# Reshaping a Two-Helix Interface on a Phage Connector Protein

The target is a phage head-tail connector protein from Bacillota, part of the family that joins a phage's capsid to its tail. The binder is a 94-residue minibinder.

Target sequence: MLSLDTVKEFLRIDHNEEDGYLSVLLLLAKELCENYLRISPLDDEKECIRQAQLLVISHFYERRDGTPVPSAVYRLLDAYRNEVF

Starting binder sequence: DDEDDLEEILDEFIKALEKNKNDFAAVIEVIFQFVLRQAREGKLTDDQAKEVVAAVKSASDQKDVEEIIETAIKVISEILEENAKKKKKKKKKS

In silico complex, binder last:
Amino acid sequence: MLSLDTVKEFLRIDHNEEDGYLSVLLLLAKELCENYLRISPLDDEKECIRQAQLLVISHFYERRDGTPVPSAVYRLLDAYRNEVF
Amino acid sequence: DDEDDLEEILDEFIKALEKNKNDFAAVIEVIFQFVLRQAREGKLTDDQAKEVVAAVKSASDQKDVEEIIETAIKVISEILEENAKKKKKKKKKS
């Protein structure tokens, strides 16, 4: 399971002021990936799944202009789907 | 004023959902981007945002895009309307 500490390390955040918001992003990234794959729970040990979630979180944290989720997210999820199915 | 802004915001949200209704991933992104925008603007608390995401998750288990859209609109509008009423009452007291 992707942790808040891992997310903060990835984003280089060294404070606790946004922990509530980051927990929203963590839940949102998990749900987006699970919805796309139709799998619950996610295989958090799989690196492509971890990277997909981190990319979603980074995208929404950094971009505030409604820019779509990077296609790299869906390519990672598709690669996982093809490997497993 | 707040009610007028809310109605316009929800109309834009509904239009974005309709525009993307044939793309399941796009519908989910529209909902999530809207929720995050409202949280950043202070119109949703972080806990309310999580409540919306959970409701969308429950609807998505039904595999029906229309149900996801209906649930998102219902839950989001109810929360935002309630929050707008609280803000309006607080403003009158100050």

The starting binder laid two helices on the target. On helix 2, F32 and L36 packed among target residues Y21, L25, L28, L32 and F60, while E29, Q33 and R40 added hydrogen bonds around them. On helix 3, A49 and V53 rested on target V24, L27 and E31, and K57 formed salt bridges with target E31 and E34. Every structure and every verdict on binding below was computed by a model, not measured. Each trial changed the incumbent, the best design so far.

## The middle of helix 2

Trial 1 made the edit L36R. Binder L36 packed on target Y21, L25, L28 and F60, a largely greasy patch. Record for L36R: predicted outcome, a large loss of affinity, so the incumbent stayed. The model could not place the variant with confidence, so its new contacts are unknown. Probably a charged side chain was poorly suited to nonpolar surroundings.

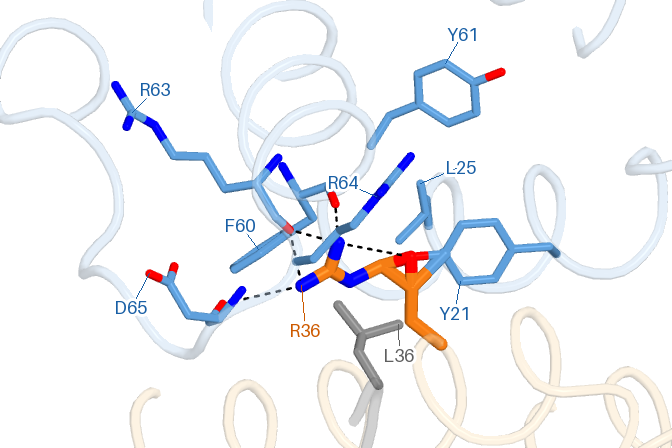
The L36R edit, with the old leucine in gray, the new arginine in orange and target residues including Y21, L25 and F60 in blue. Each close-up shows one of several predicted models, with close polar atoms joined by dashes; only those that persist from model to model count as bonds in the text.

Trial 2 combined Q33E and R40K. Binder Q33 packed on target F60 and G66 and hydrogen-bonded to the backbone of T67; R40 hydrogen-bonded to Y21 and to the backbone of F60. Introduced into this binder, the pair was a predicted setback for binding, and the incumbent stayed. E33 now sat near the like charge of target D65, while K40 lost both of R40's hydrogen bonds and packed on R63. Repulsion at D65 may have contributed, but the two edits cannot be separated.

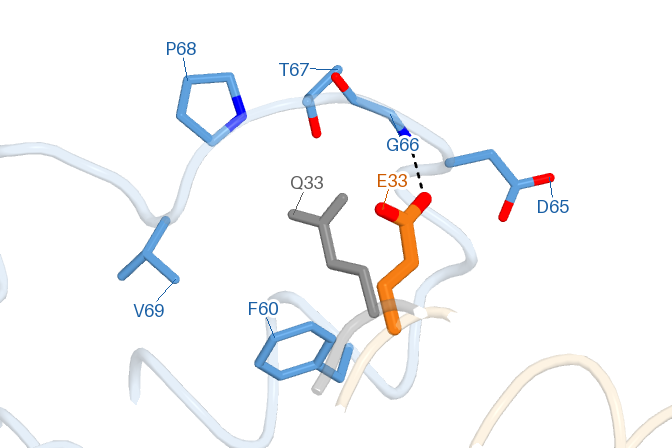
The Q33E edit beside target F60, D65, G66 and T67.

## Helix 3 and the start of helix 2

Trial 3 made the edit V53F on helix 3, where binder V53 packed on target L27 and E31. The V53F substitution was predicted to reduce affinity for the target severely, and it was dropped. The variant had no reliable placement. A likely reason is size: the aromatic ring may have been too bulky for a spot that held valine.

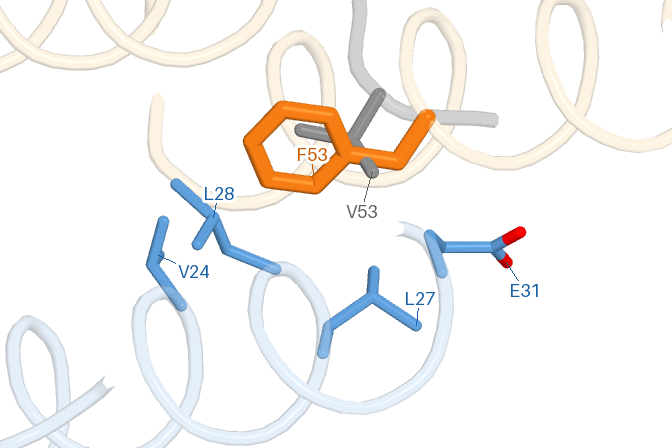
The V53F edit facing target V24, L27, L28 and E31.

Trial 4 combined A25T and E29M. Binder A25 packed on target Y74. E29 packed on V69 and Y74, and hydrogen-bonded to Y74 and to the backbone of V69. The model said that the pair weakened the interface badly, and the incumbent stayed. It gave no trustworthy pose. Methionine cannot replace glutamate's hydrogen bonds, which may have mattered, though A25T could share the blame.

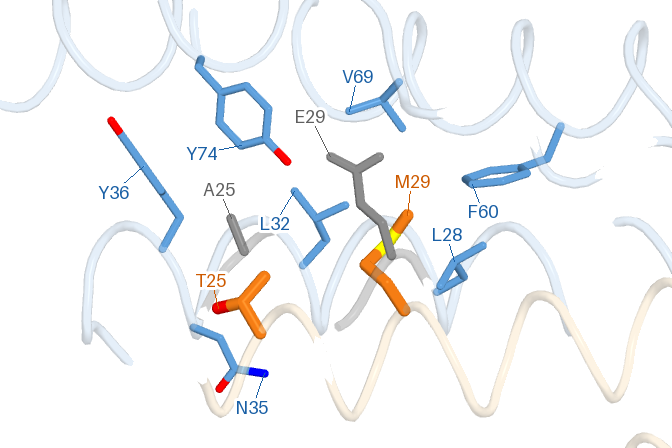
The A25T and E29M edits near target L32, Y36, V69 and Y74.

Trial 5 made the edit E29D alone, at the same glutamate bonded to target V69 and Y74. Introducing E29D was predicted to lower binding to the target by a wide margin, so it was not kept. Again the new contacts could not be read. Aspartate keeps the charge but is shorter, so it may not have reached the same partners.

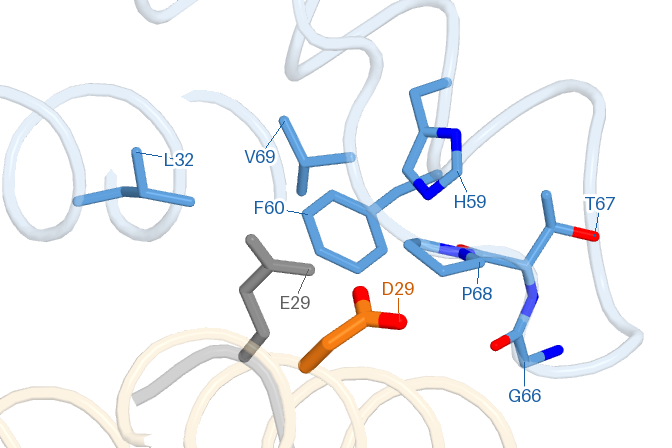
The E29D edit near target F60, T67, P68 and V69.

## Across both helices

Trial 6 combined Q33E, A39V, A49W and K57Y. Binder Q33 held target F60, G66 and T67; A39 only grazed Y21; A49 packed on V24; K57 paired with the acidic E31 and E34. The way I see it, the set was a heavy predicted loss for binding, and the incumbent stayed. With no dependable pose, no single edit can be blamed. Losing lysine's positive charge beside two acidic residues is one plausible cost.

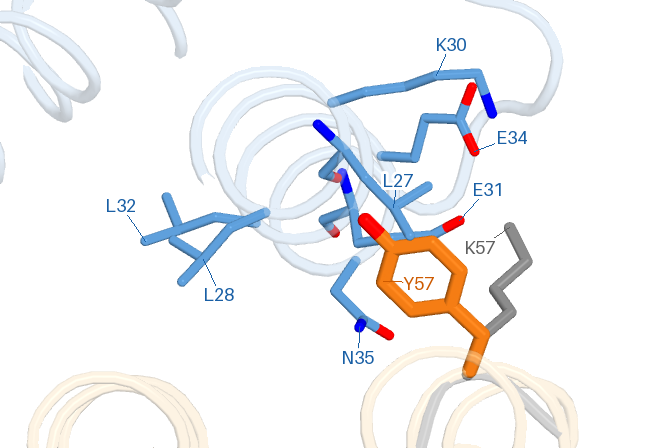
The K57Y edit, laid onto the earlier design's pose, near target E31, E34 and N35.

Trial 7 made the edit V53Y, again replacing the valine on target L27 and E31. Record for V53Y: predicted outcome, a large loss of affinity; the incumbent stayed. The pose was too uncertain to interpret. Tyrosine, like phenylalanine, is much larger than valine, so crowding is a reasonable inference.

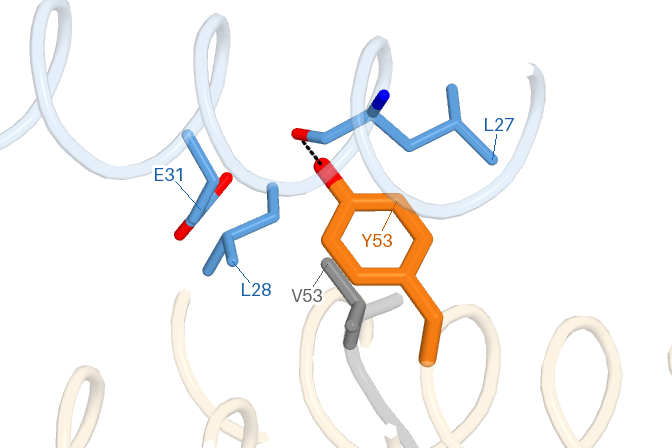
The V53Y edit facing target L27, L28 and E31.

Trial 8 combined F24M, E29K, Q33E and L36A. Binder F24 packed on target N35; E29, Q33 and L36 made the contacts already described with V69 and Y74, with F60, G66 and T67, and with Y21, L25, L28 and F60. Introduced into this binder, the four edits were a severe predicted setback for binding, and none was carried forward. The model offered no clear pose. E29K reversed a charge where glutamate had hydrogen-bonded, a possible contributor among four.

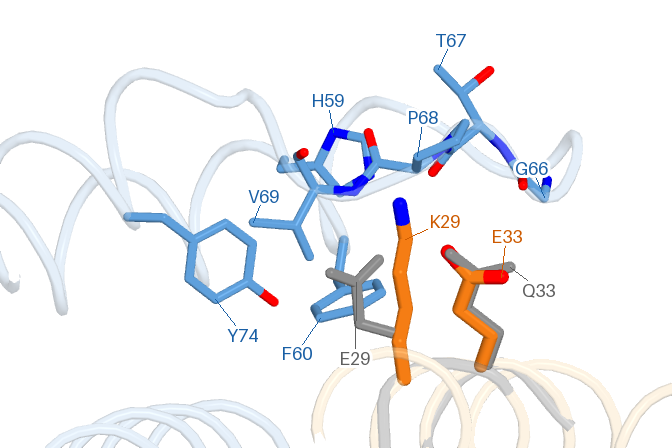
The E29K and Q33E edits, laid onto the earlier design's pose, near target F60, G66, V69 and Y74.

Trial 9 combined A25V, F32M, L36F and K57M. Binder A25 packed on target Y74, F32 on L28, E31 and L32, and L36 on Y21, L25, L28 and F60, while K57 paired with E31 and E34. The combined substitution was predicted to reduce affinity for the target greatly, and the incumbent stayed. New contacts could not be assigned. K57M removed a charge that had faced acidic partners, but its share of the loss is unknown.

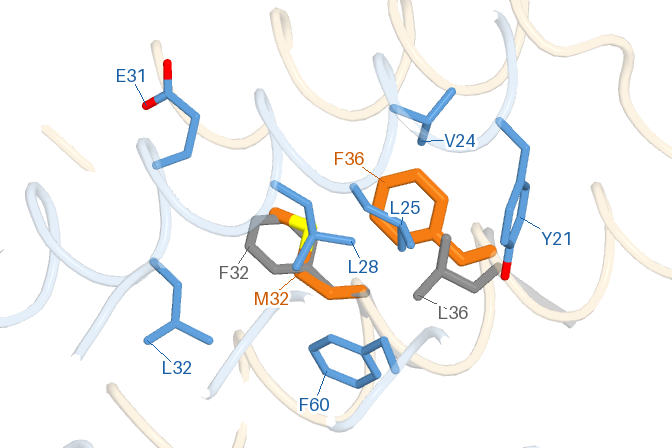
The F32M and L36F edits, laid onto the earlier design's pose, near target Y21, L25, L28 and F60.

## Around residues 39, 25 and 60

Trial 10 made the edit A39V alone. Binder A39, on helix 2, made only faint contact with target Y21. The model said that A39V strengthened the interface with the target, and the variant became the incumbent. V39 packed properly on Y21, although K57 lost its salt bridge with E31. The larger nonpolar side chain probably covered more of the tyrosine.

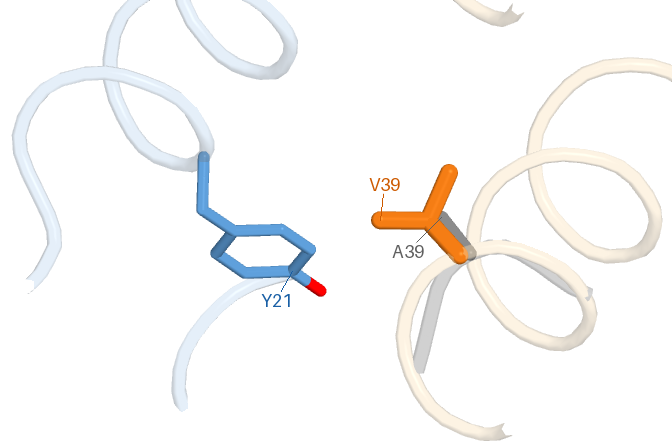
The A39V edit against target Y21.

Trial 11 combined A25M and S60L. Binder A25 packed on target Y74, and S60, on helix 3, hydrogen-bonded to E31 and N35. Introducing the pair was predicted to raise binding to the target, and both edits were carried forward. M25 reached L32, Y36 and Y74, while L60 only brushed N35; K57 regained its salt bridge with E31. Methionine's longer nonpolar chain likely helped, but the trial does not isolate it from S60L.

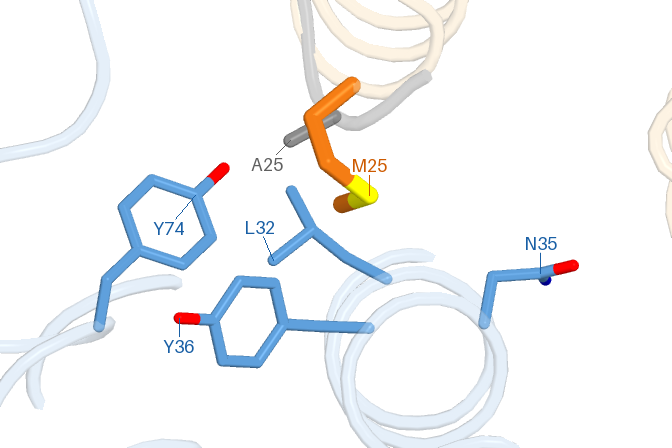
The A25M edit among target L32, N35, Y36 and Y74.

## Helix 3 and residues 25 and 29

Trial 12 made the edit A49I, where binder A49 packed on target V24. The way I see it, A49I was a large predicted loss for binding, and it was discarded. I49 still packed on V24. Nearby, D46 stopped packing on V24 and K50 lost its hydrogen bond to S23, but these modest shifts do not clearly explain so large a drop.

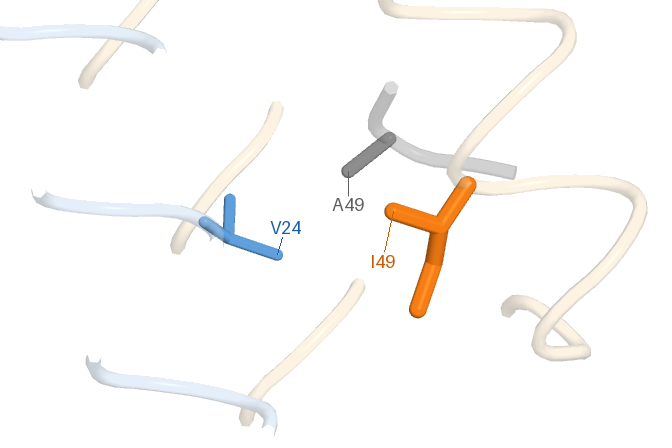
The A49I edit against target V24.

Trial 13 made the edit M25Y, replacing the methionine that packed on target L32, Y36 and Y74. Record for M25Y: predicted outcome, a loss of affinity; the incumbent kept M25. Y25 packed on L32 and hydrogen-bonded to N35, but left Y36 and Y74. E29 also turned from V69 towards H59 and F60. The rigid ring perhaps suited this spot less well than flexible methionine.

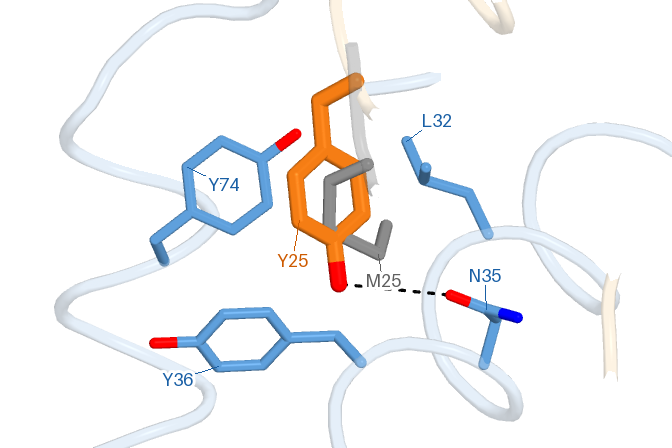
The M25Y edit among target L32, N35, Y36 and Y74.

Trial 14 combined E29I and L60I. Binder E29 hydrogen-bonded to target Y74 and the backbone of V69, and L60 barely met N35. Introduced into this binder, the pair was a severe predicted setback for binding, so the incumbent stayed. I29 packed on L32 and V69 but had no hydrogen bonds, while I60 touched N35 as faintly as before. The lost polar contacts are the likelier cause, though the edits came together.

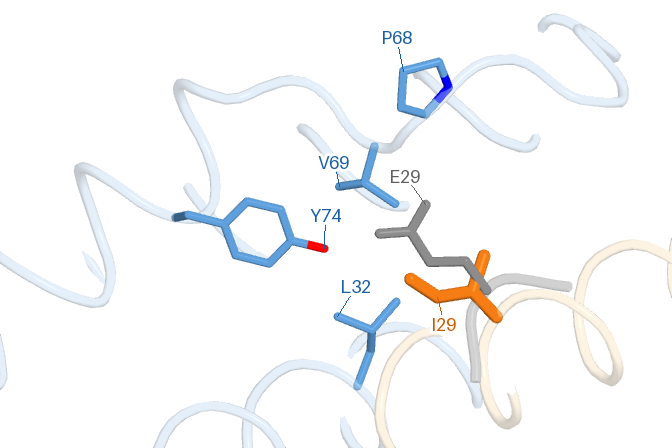
The E29I edit near target L32, P68, V69 and Y74.

## Both helices and the loop after helix 3

Trial 15 combined M25E, K50R, V53Y and K63L. Binder M25 packed on target L32, Y36 and Y74; K50 touched S23, V24 and L27; V53 packed on L27 and E31; and K63, in the loop, lay against R38 despite their like charges. The joint substitution was predicted to reduce affinity for the target greatly, and the incumbent stayed. No pose was reliable. M25E put a charge where a nonpolar chain had packed, one plausible fault among four edits.

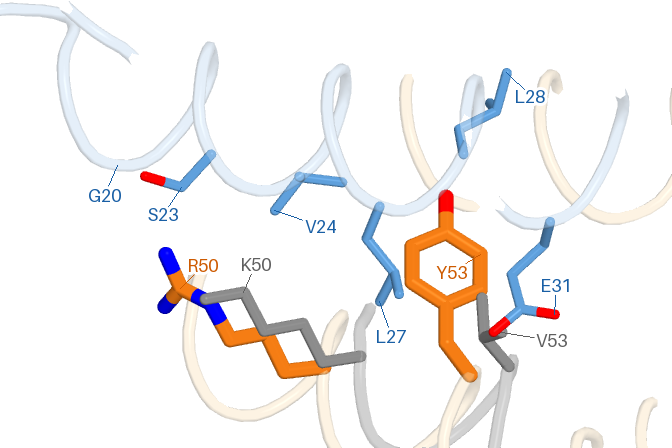
The K50R and V53Y edits near target S23, V24, L27 and E31.

Trial 16 combined L36A, R37K, V53I and K63R. Binder L36 packed on target Y21, L25, L28 and F60; R37 had no steady contact; V53 packed on L27 and E31; K63 lay against R38. The model said that the set strengthened the interface with the target, and all four edits were carried forward. A36 kept only light contact with its old neighbors and K37 grazed R64, but I53 added L28, and R63 hydrogen-bonded to N35 and its backbone. Those added contacts may have outweighed the thinner packing at 36, though no edit can be credited alone.

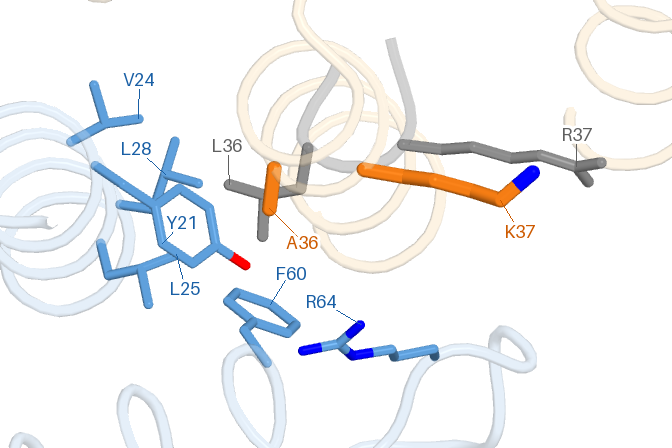
The L36A and R37K edits near target Y21, L25, F60 and R64.

The best design of the run, by prediction, was the one left by trial 16. It carried A25M, R37K, L36A, A39V, V53I, S60L and K63R, with a large predicted gain over the start.

Final binder sequence: DDEDDLEEILDEFIKALEKNKNDFMAVIEVIFQFVAKQVREGKLTDDQAKEVIAAVKSALDQRDVEEIIETAIKVISEILEENAKKKKKKKKKS

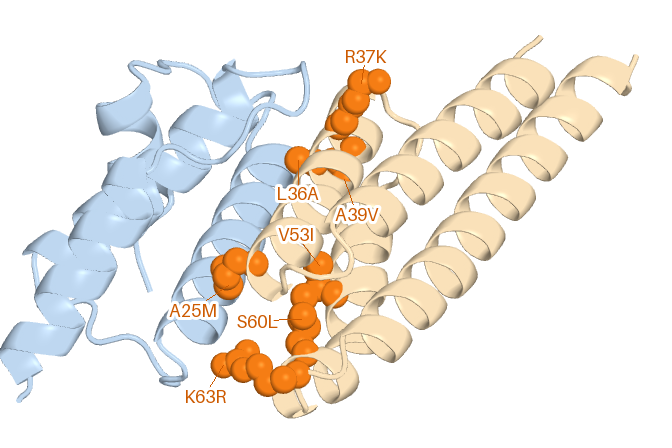
The whole final complex, with the target in pale blue, the binder in pale orange and the changed side chains as orange spheres.

## What this target wants from a binder

The predictions favor a nonpolar helix 2 face with a few exact polar contacts. Position 39 favors valine against target Y21, the clearest gain because it was tested alone. Position 25 seems to favor methionine near L32, Y36 and Y74: tyrosine was worse there, though methionine arrived together with S60L. Position 29 favors glutamate; aspartate failed alone, and methionine, lysine and isoleucine failed in combinations.

At 36, arginine is best avoided. Alanine was tolerated in one successful set but also appeared in a failed one, so leucine's full bulk may not be essential. Keeping Q33 and R40 is the cautious choice, since their replacements appeared only in losing combinations.

On helix 3, position 53 favors a compact aliphatic side chain, valine or isoleucine, over phenylalanine or tyrosine. Position 49 favors alanine over isoleucine, for reasons the contacts leave open. A lysine at 57 suits acidic E31, and arginine at 63 can bond to N35, but neither preference was isolated. Overall, the predictions favor modest nonpolar additions where there is room, and warn against bulky rings at 53, charge at 36 and any loss of the glutamate at 29.